# Side-chain swaps in a minibinder against a MarR family regulator

The target is a MarR family DNA-binding transcriptional regulator from Desulfobacterales.

Target sequence: MSDSHFVYKLSVIRKLAFSFLEEEMARAGVKDLPPSFGDILYIVHTKGPVAVKDIAAHSYKDKSTVSTIIHQLEKKGYVQKEPDPDDGRKVRVTLTETAATHMESMARISAGLKEKLFQDMSREERDILFLLMDKIERNLKRS

Starting minibinder sequence: SDEDEEEFRRLASALRSAINRLREAISDGDAEAAAEIYVELKEANKDFMDFVDEHGVENEEVDELLEAYVETDDAYEDFMFDYLGALDKAQ

The predicted pose of the binder on its target:
């Protein structure tokens, strides 16, 4: 296996994973929510009430893109904004009850993707894979 | 106010222009142009969102423009992943 095709392999894997997610979300009736929004909803679910800046830090997306996604999620009824009690010019984001009813489906879809990704892999193989991926990530974060 | 309306128009126009030009560059397969326009897109969206948030603007045009932004941002990511993957495979 040639290491000169690593980025190509990543691009293929990404495309296949997104295709799986899109198909499963459509089956679950979550048609108006792009898969990329799932990360944002998960962060709000686990960290909320949370500021947009902190969402951006956890998602690796720039702040303006996170703000735009939050606006779309608010329009779709998945999140709501409230004034930050320490600074009224800032807002904090929380999940709506509508989002809560979708979180079980999204968790099931995420688990399904993980099951498909690691099919026919031993625990040891998965541990090694993540160890190696962590090394690659550290190499790319190094200035 | 009239000055706020002019500013909204200018910022919305800049964002819409960047969206349209990036979509065209992607359709043309022009990765260099797409990458340059993407920088402009990010700047235009930041300025637009700062204004919208500061003034509490709520209307259909804002919603439509931000939806187009998200779609275009996603399309750029797909395009560039494919482009970089193709370059890597060609080596």
């Amino acid at each position: 296996m040639s290491d000169s095709h690593f980025v190509y392999k990543l691009s293929v894997i990404r495309k296949l994973a997104f295709s799986f997610l899109e198909e499963e979300m459509a089956r679950a009736g979550v048609k108006d929510l792009p898969p990329s929004f799932g990360d944002i909803l998960y962060i709000v679910h686990t960290k909320g009430p949370v500021a947009v800046k902190d969402i951006a830090a956890h998602s690796y997306k720039d702040k303006s893109t996170v703000s735009t996604i939050i606006h779309q999620l608010e329009k779709k009824g998945y999140v709501q904004k409230e004034p930050d009690p320490d600074d009224g010019r800032k807002v904090r984001v929380t999940l709506t009850e509508t989002a809560a009813t979708h979180m079980e489906s999204m968790a099931r879809i995420s688990a399904g993707l993980k099951e498909k990704l690691f099919q026919d892999m031993s625990r040891e193989e998965r541990d090694i894979l993540f160890l190696l991926m962590d090394k690659i990530e550290r190499n790319l974060k190094r200035s | 106010s009239d000055e706020d309306e002019e500013e909204f128009r200018r910022l919305a126009s800049a964002l819409r222009s960047a969206i349209n030009r990036l979509r065209e560059a992607i359709s043309d397969g022009d990765a260099e142009a797409a990458a340059e326009i993407y920088v402009e897109l990010k700047e235009a969206n930041k300025d637009f969102m700062d204004f919208v948030d500061e003034h509490g603007v709520e209307n259909e045009e804002v919603d439509e423009l931000l939806e187009a932004y998200v779609e275009t941002d996603d399309a750029y990511e797909d395009f560039m992943f494919d482009y970089l993957g193709a370059l890597d495979k060609a080596q």

All structures and outcomes here are computational predictions, and none has been tested by experiment.

## F81Y

F81Y leaves predicted binding about the same as in the starting design. In the binder's third helix, F81 rests against target S11 and R14. Tyrosine keeps the aromatic ring and the R14 contact but loses the packing against S11, and its hydroxyl gains no hydrogen bond to the target. The starting design remains the incumbent.

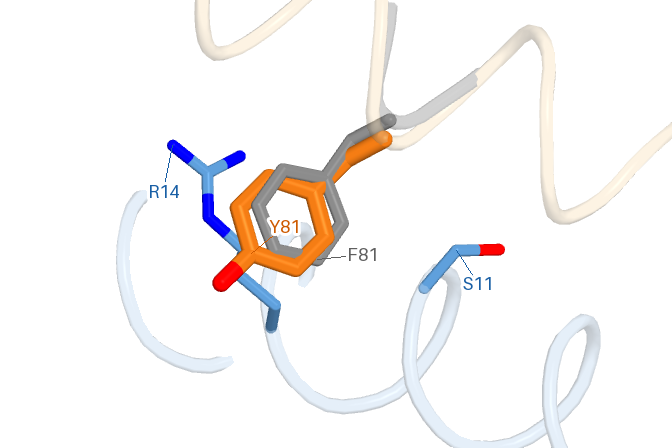
F81Y beside target S11 and R14, with the old side chain in gray, the new one in orange and target residues in blue. Dashes in these pictures mark polar contacts in a single prediction; the text goes by what most predictions agree on, which may be fewer bonds.

## D78M+G85S

The D78M+G85S design is expected to be a weaker binder than the incumbent. Binder D78, in helix 3, forms a salt bridge with target R14, which the uncharged methionine only grazes. Neighboring binder E77 also lets go of R14 and pairs with target K61 instead. Farther along the helix, serine presses against target Y8, where glycine only skims V7, Y8 and S11.

Taking both acidic partners from R14 is a plausible cost, although crowding by the serine could also contribute. Neither swap is kept.

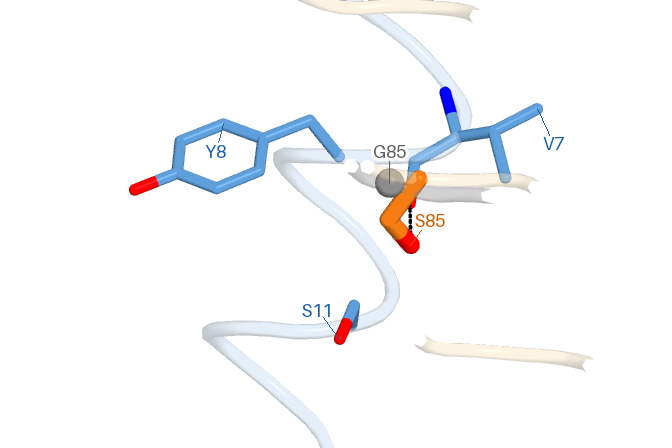
G85S with target V7, Y8 and S11.

## G85V+D88Y

With G85V+D88Y, predicted binding is far weaker. Binder D88, near the end of helix 3, lies against target H5 and V7 and hydrogen bonds to the backbone of F6, V7 and Y8. A carboxylate is well suited to gathering several backbone NH groups in this way. Tyrosine loses all of these bonds and retains only the V7 contact, while valine at binder position 85 brings a branched side chain against target Y8.

The lost hydrogen bonds probably matter, but their effect cannot be separated from that of the added bulk. The incumbent stands.

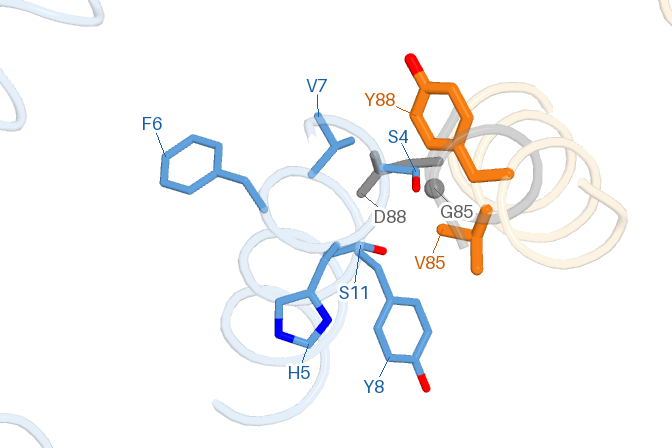
D88Y and G85V with target S4, H5, F6, V7, Y8 and S11.

## D53E+D88E

D53E+D88E is predicted to be harmless, though it brings no gain. Glutamate at binder position 88 preserves the hydrogen bonds to the backbone of target F6, V7 and Y8 and lies along S4 through V7. This suggests that the carboxylate matters more there than the length of the side chain. In helix 2, binder position 53 exchanges a glancing contact with target K81 for an equally faint one with S67. The swaps are not carried forward.

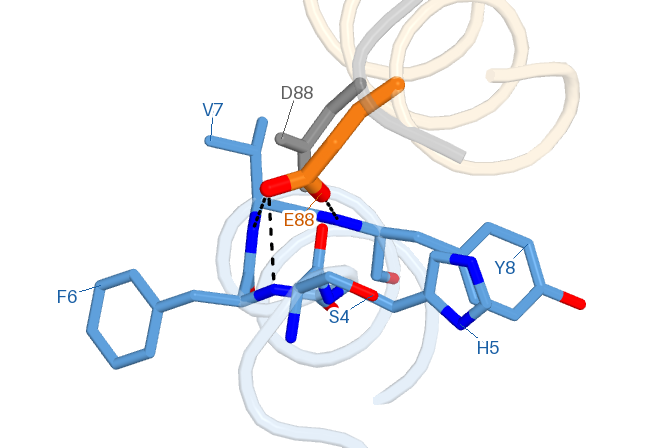
D88E with the target segment from S4 to Y8.

## L66I+Y69M

Predicted binding is weaker for L66I+Y69M, and the pair is dropped. Both positions are in helix 3. Isoleucine keeps the contacts that binder L66 makes with target T68 and H71. Binder Y69 leans on target T65 and T68 and hydrogen bonds to T65, whereas methionine reaches only T68. Nearby, target H71 switches its hydrogen bond from binder D63 to D53, and binder M49 leaves target S67 for H71.

Losing the tyrosine's hold on T65 is a likely cause, although neither swap is tested alone.

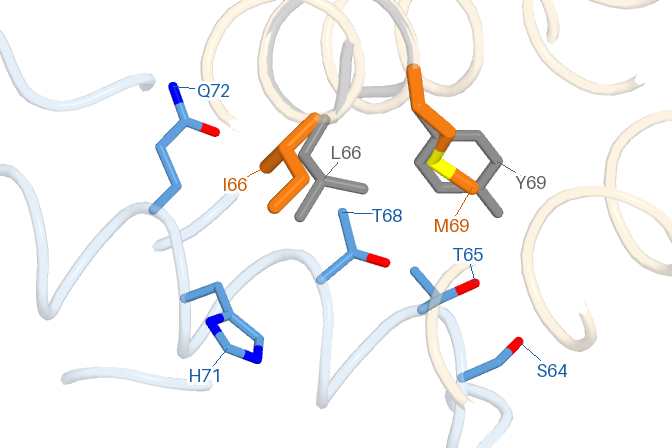
L66I and Y69M with target S64, T65, T68, H71 and Q72.

## N45L+K89H

Together, N45L+K89H is predicted to be harmful. Binder N45, in helix 2, hydrogen bonds to the backbone of target S64 and to T68. Leucine is similar in size but has no polar side-chain atoms, so it merely sits against S64. Binder M49 also loses its contact with target S67. At binder position 89, histidine keeps the lysine's backbone hydrogen bond to target H5 and its contact with Y8, and adds packing against H5.

Because the losses cluster in helix 2, removal of the amide is the more likely explanation. Both swaps are discarded.

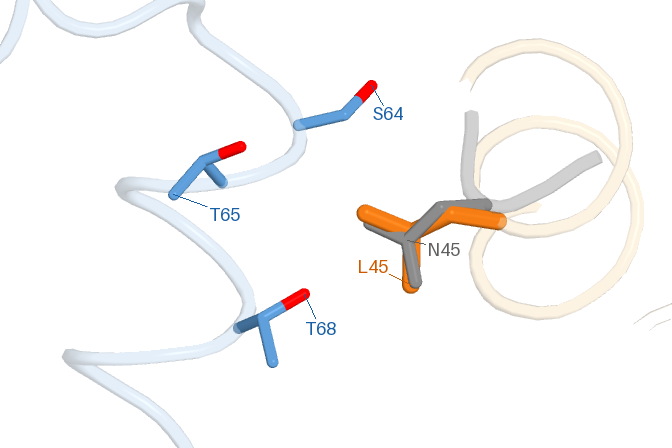
N45L with target S64, T65 and T68.

## D63Y

D63Y yields a design expected to bind more weakly. Binder D63, early in helix 3, forms a salt bridge with target K75 and a hydrogen bond with H71. Tyrosine gives up both, instead lying against target Q72 and K75 and bonding to Q72 through its own backbone. These contacts apparently do not make up for losing a negative charge beside the lysine. The incumbent keeps its aspartate.

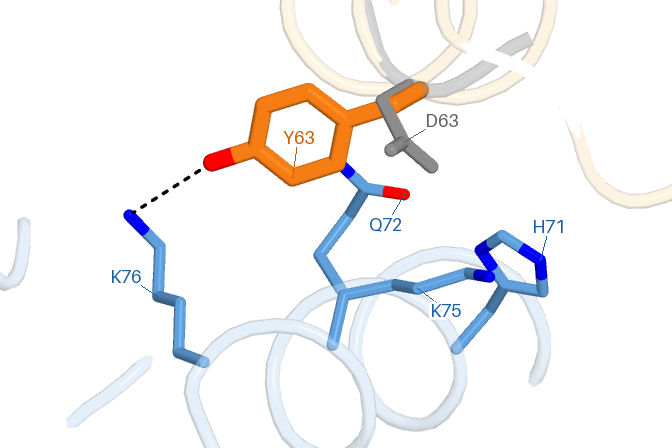
D63Y with target H71, Q72, K75 and K76.

## G85D+K89R

For G85D+K89R, predicted binding is weaker than the incumbent's. Aspartate at binder position 85 meets target Y8, and binder D88 loses its hydrogen bond to the Y8 backbone. Arginine at binder position 89 touches target H5 and Y8 but lacks the backbone hydrogen bond to H5.

Serine, valine and aspartate at position 85 all contact Y8, and all occur in designs with weaker predicted binding. Glycine may leave the room that helix 3 needs to approach the target, though each replacement comes with a second swap. This pair is not adopted.

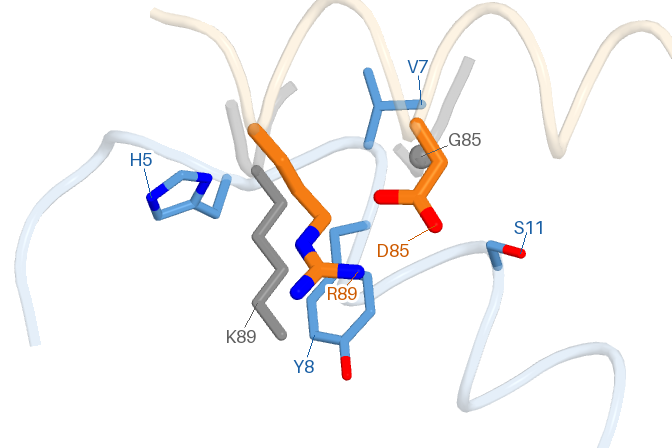
K89R and G85D with target H5, V7, Y8 and S11.

## L66A+K89R

The L66A+K89R design is expected to be a stronger binder. Shortening binder L66 to alanine removes its contacts with target T68 and H71. The methyl group sits against Q72 instead, and binder V62 comes into contact with H71. Binder R89 stays against target Y8 and hydrogen bonds to it, replacing the lysine's backbone bond to H5.

A smaller residue may let this part of helix 3 settle more comfortably, and the arginine's bond may help at the other end. K89R makes different contacts here than alongside G85D, and neither swap is isolated, so the gain belongs to the pair. This design becomes the incumbent.

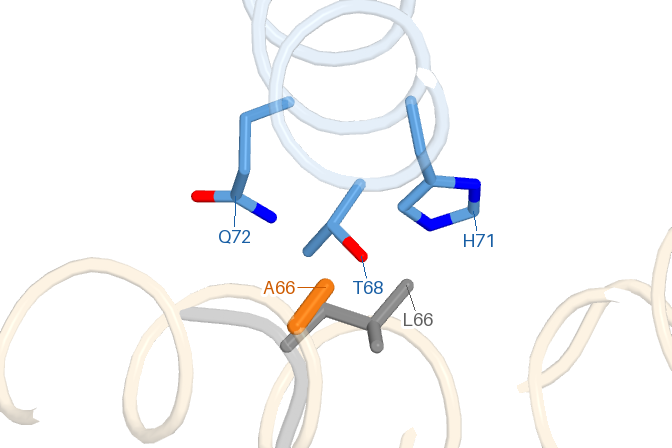
L66A with target T68, H71 and Q72.

## D73T

On the new incumbent, D73T is predicted to be harmful. Binder D73, midway along helix 3, only brushes target T65, and threonine makes no consistent contact with the target. So small a change in contacts does not explain the result. The lost charge or threonine's low helix propensity might play a part. D73 is retained.

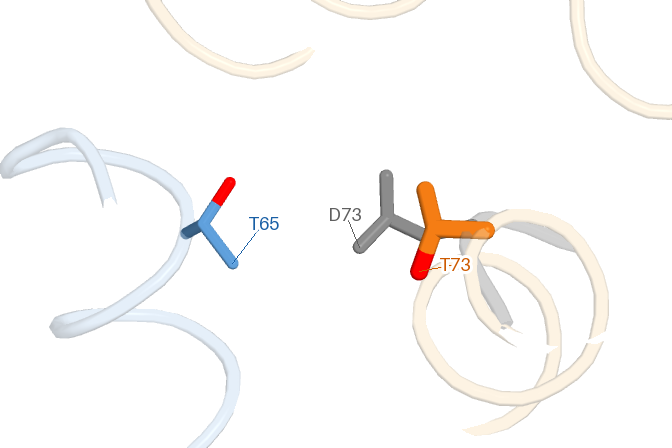
D73T with target T65.

## E77D+L84A

E77D+L84A makes little difference to predicted binding. Aspartate is one methylene shorter than binder E77, and the salt bridge to target R14 fades to a marginal contact. That bridge seems dispensable here, perhaps because binder D78 is still available to R14. Binder position 84, also in helix 3, hardly reaches target V7 as either leucine or alanine. The incumbent is unchanged.

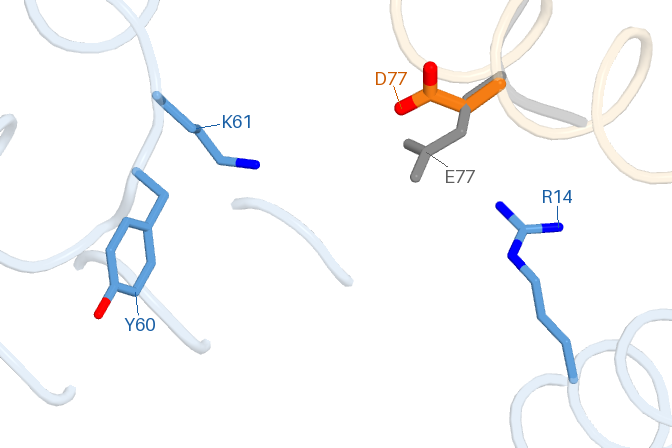
E77D with target R14, Y60 and K61.

## V70I

With V70I, the design is expected to bind about as well as the incumbent. Binder V70, in helix 3, nestles against target F37 and T68. Isoleucine keeps both contacts and extends to I69 and Q72, while a hydrogen bond that the incumbent makes from the binder D63 backbone to target Q72 disappears. The extra packing and the lost bond may offset each other, and the swap is not kept.

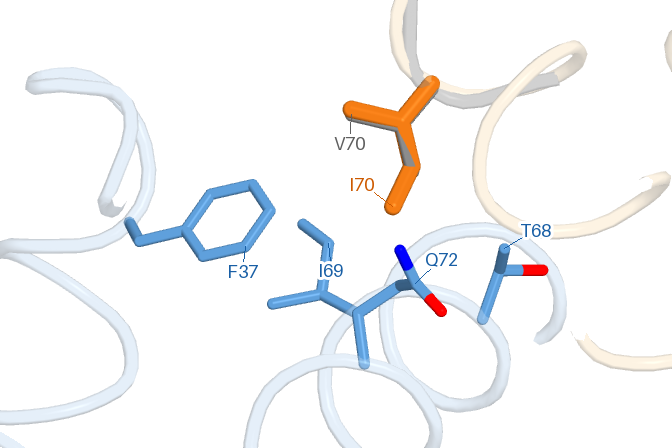
V70I with target F37, T68, I69 and Q72.

## E67L+D73E

Predicted binding is much weaker with E67L+D73E. Both helix 3 residues are at the fringe of the interface. Binder E67 grazes target Q72, and its leucine replacement grazes F37. Glutamate at binder position 73 loses the aspartate's faint contact with target T65.

The contacts do not account for so large a drop. Both designs that replace D73 fare worse, which hints that aspartate itself is preferred, but E67L may be responsible for much of this result. Neither swap is adopted.

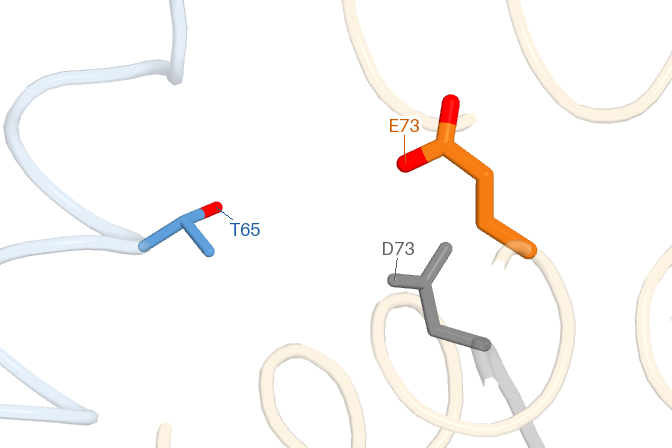
D73E with target T65.

## V70I+D82E

V70I+D82E leaves predicted binding essentially level. Binder I70 again adds contacts with target I69 and Q72, and the binder D63 backbone again loses its bond to Q72. Binder M49 gains a contact with target T68. In helix 3, glutamate preserves the salt bridge between binder position 82 and target K15. Since V70I alone is also neutral, either acid appears to suit this flexible lysine. The incumbent stays.

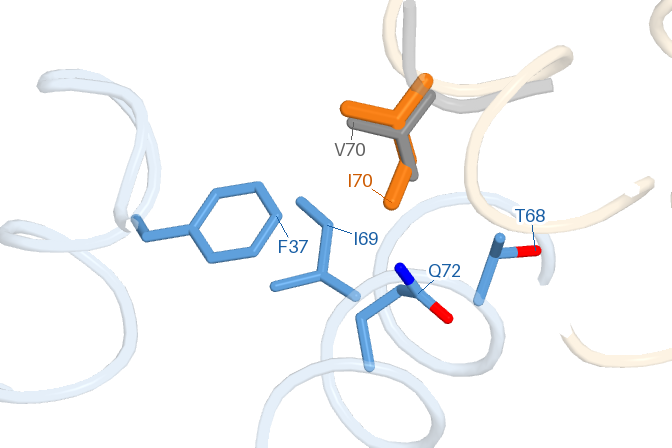
The V70I swap of this pair, with target F37, T68, I69 and Q72.

## V70T

V70T is predicted to be helpful. Threonine has nearly the shape of valine, with a hydroxyl in place of one methyl group. It keeps the packing against target F37 and T68 and adds a hydrogen bond to Q72. That glutamine also changes its backbone partner on the binder from D63 to A66.

Given that the larger isoleucine brings no gain, the benefit probably comes from offering Q72 a polar partner while preserving the fit. V70T joins L66A+K89R in the incumbent.

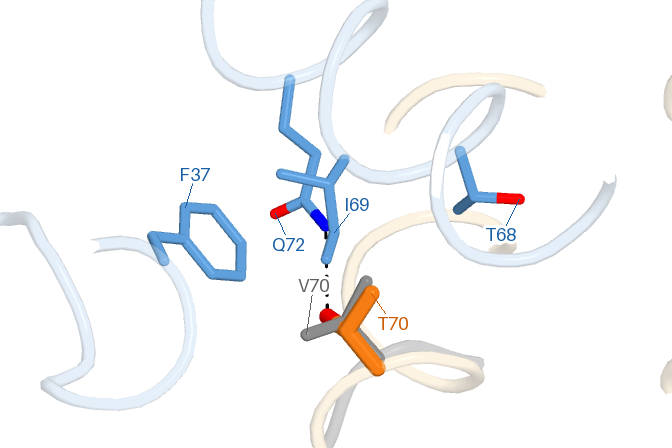
V70T with target F37, T68, I69 and Q72.

## D53Y

D53Y produces no clear change in predicted binding. In the current incumbent, binder D53 hydrogen bonds to target S67. Tyrosine bonds to the S67 backbone instead and also reaches target K81. This helix 2 position evidently has room for a ring, but the added bond brings no apparent advantage, and the swap is set aside.

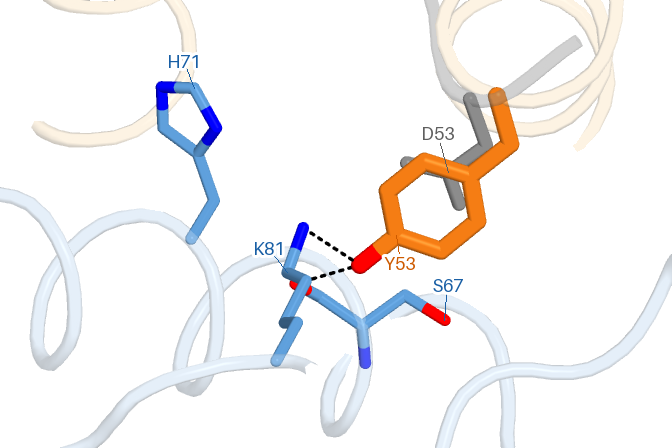
D53Y with target S67, H71 and K81.

## D53E+E58D

The D53E+E58D design is expected to be neither a stronger nor a weaker binder. Binder E53 maintains the hydrogen bond to target S67. In the loop before helix 3, binder E58 has no lasting target contact, whereas aspartate forms a salt bridge with target K75. An extra bridge may add little because K75 already pairs with binder D63. Neither swap is carried forward.

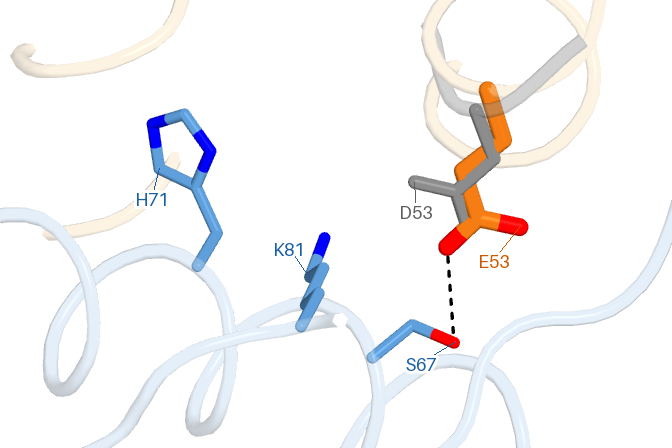
D53E with target S67, H71 and K81.

## L84E+R89E

L84E+R89E weakens predicted binding. Binder position 84 remains in only slight contact with target V7. Glutamate at binder position 89 still lies against target Y8 but loses the arginine's hydrogen bond to it. That loss is a reasonable explanation, although two new acids near binder D88 could also introduce repulsion within the helix. The incumbent is retained.

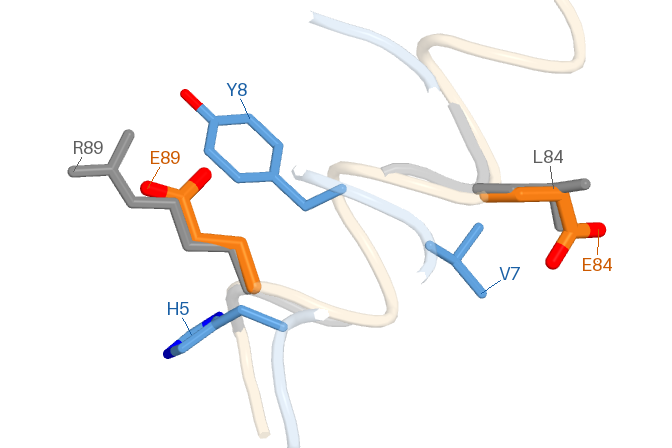
R89E and L84E with target H5, V7 and Y8.

## L66A+V70T+K89R

The best design overall carries L66A+V70T+K89R. It is expected to be a stronger binder than the starting design, and its interface is predicted with confidence.

Final sequence: SDEDEEEFRRLASALRSAINRLREAISDGDAEAAAEIYVELKEANKDFMDFVDEHGVENEEVDELAEAYTETDDAYEDFMFDYLGALDRAQ

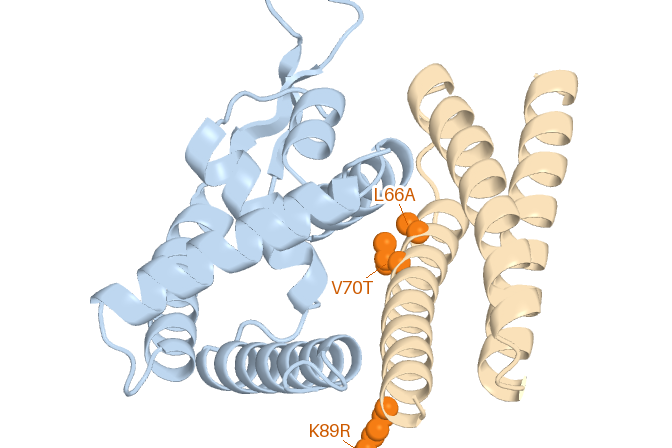
The final complex, with the target in pale blue, the binder in pale orange and the side chains that differ from the start as orange spheres.

## What the predictions favor

The predictions favor a largely polar binding face on helices 2 and 3. Against the target stretch from D62 to K75, binder K42 and D63 form salt bridges with target D62 and K75, respectively. Between them, binder N45 and Y69 hydrogen bond to target S64, T65 and T68, and binder M49 supplies packing. Position 70 does best as threonine, which fits against target F37 and bonds to Q72. A small alanine at position 66 is favored in combination with arginine at 89.

Farther along helix 3, acidic side chains make most of the polar contacts. Binder D74 bonds to target S36, binder E77 and D78 pair with target R14, and binder D82 pairs with target K15. An aromatic ring at position 81 also covers R14. A carboxylate at position 88 holds the backbone of target F6 to Y8, while binder R89 bonds to Y8. Either acid is tolerated at binder positions 77, 82 and 88, and position 53 accepts aspartate, glutamate or tyrosine.

Single swaps argue against tyrosine at binder position 63 and threonine at 73. With the lesser certainty of paired swaps, the predictions also disfavor hydrophobic replacements for binder N45, E67, Y69, D78 or D88, a longer acid at 73, an acid at 89, and a side chain in place of G85. Across this interface, they favor preserving and completing hydrogen bonds over adding bulk.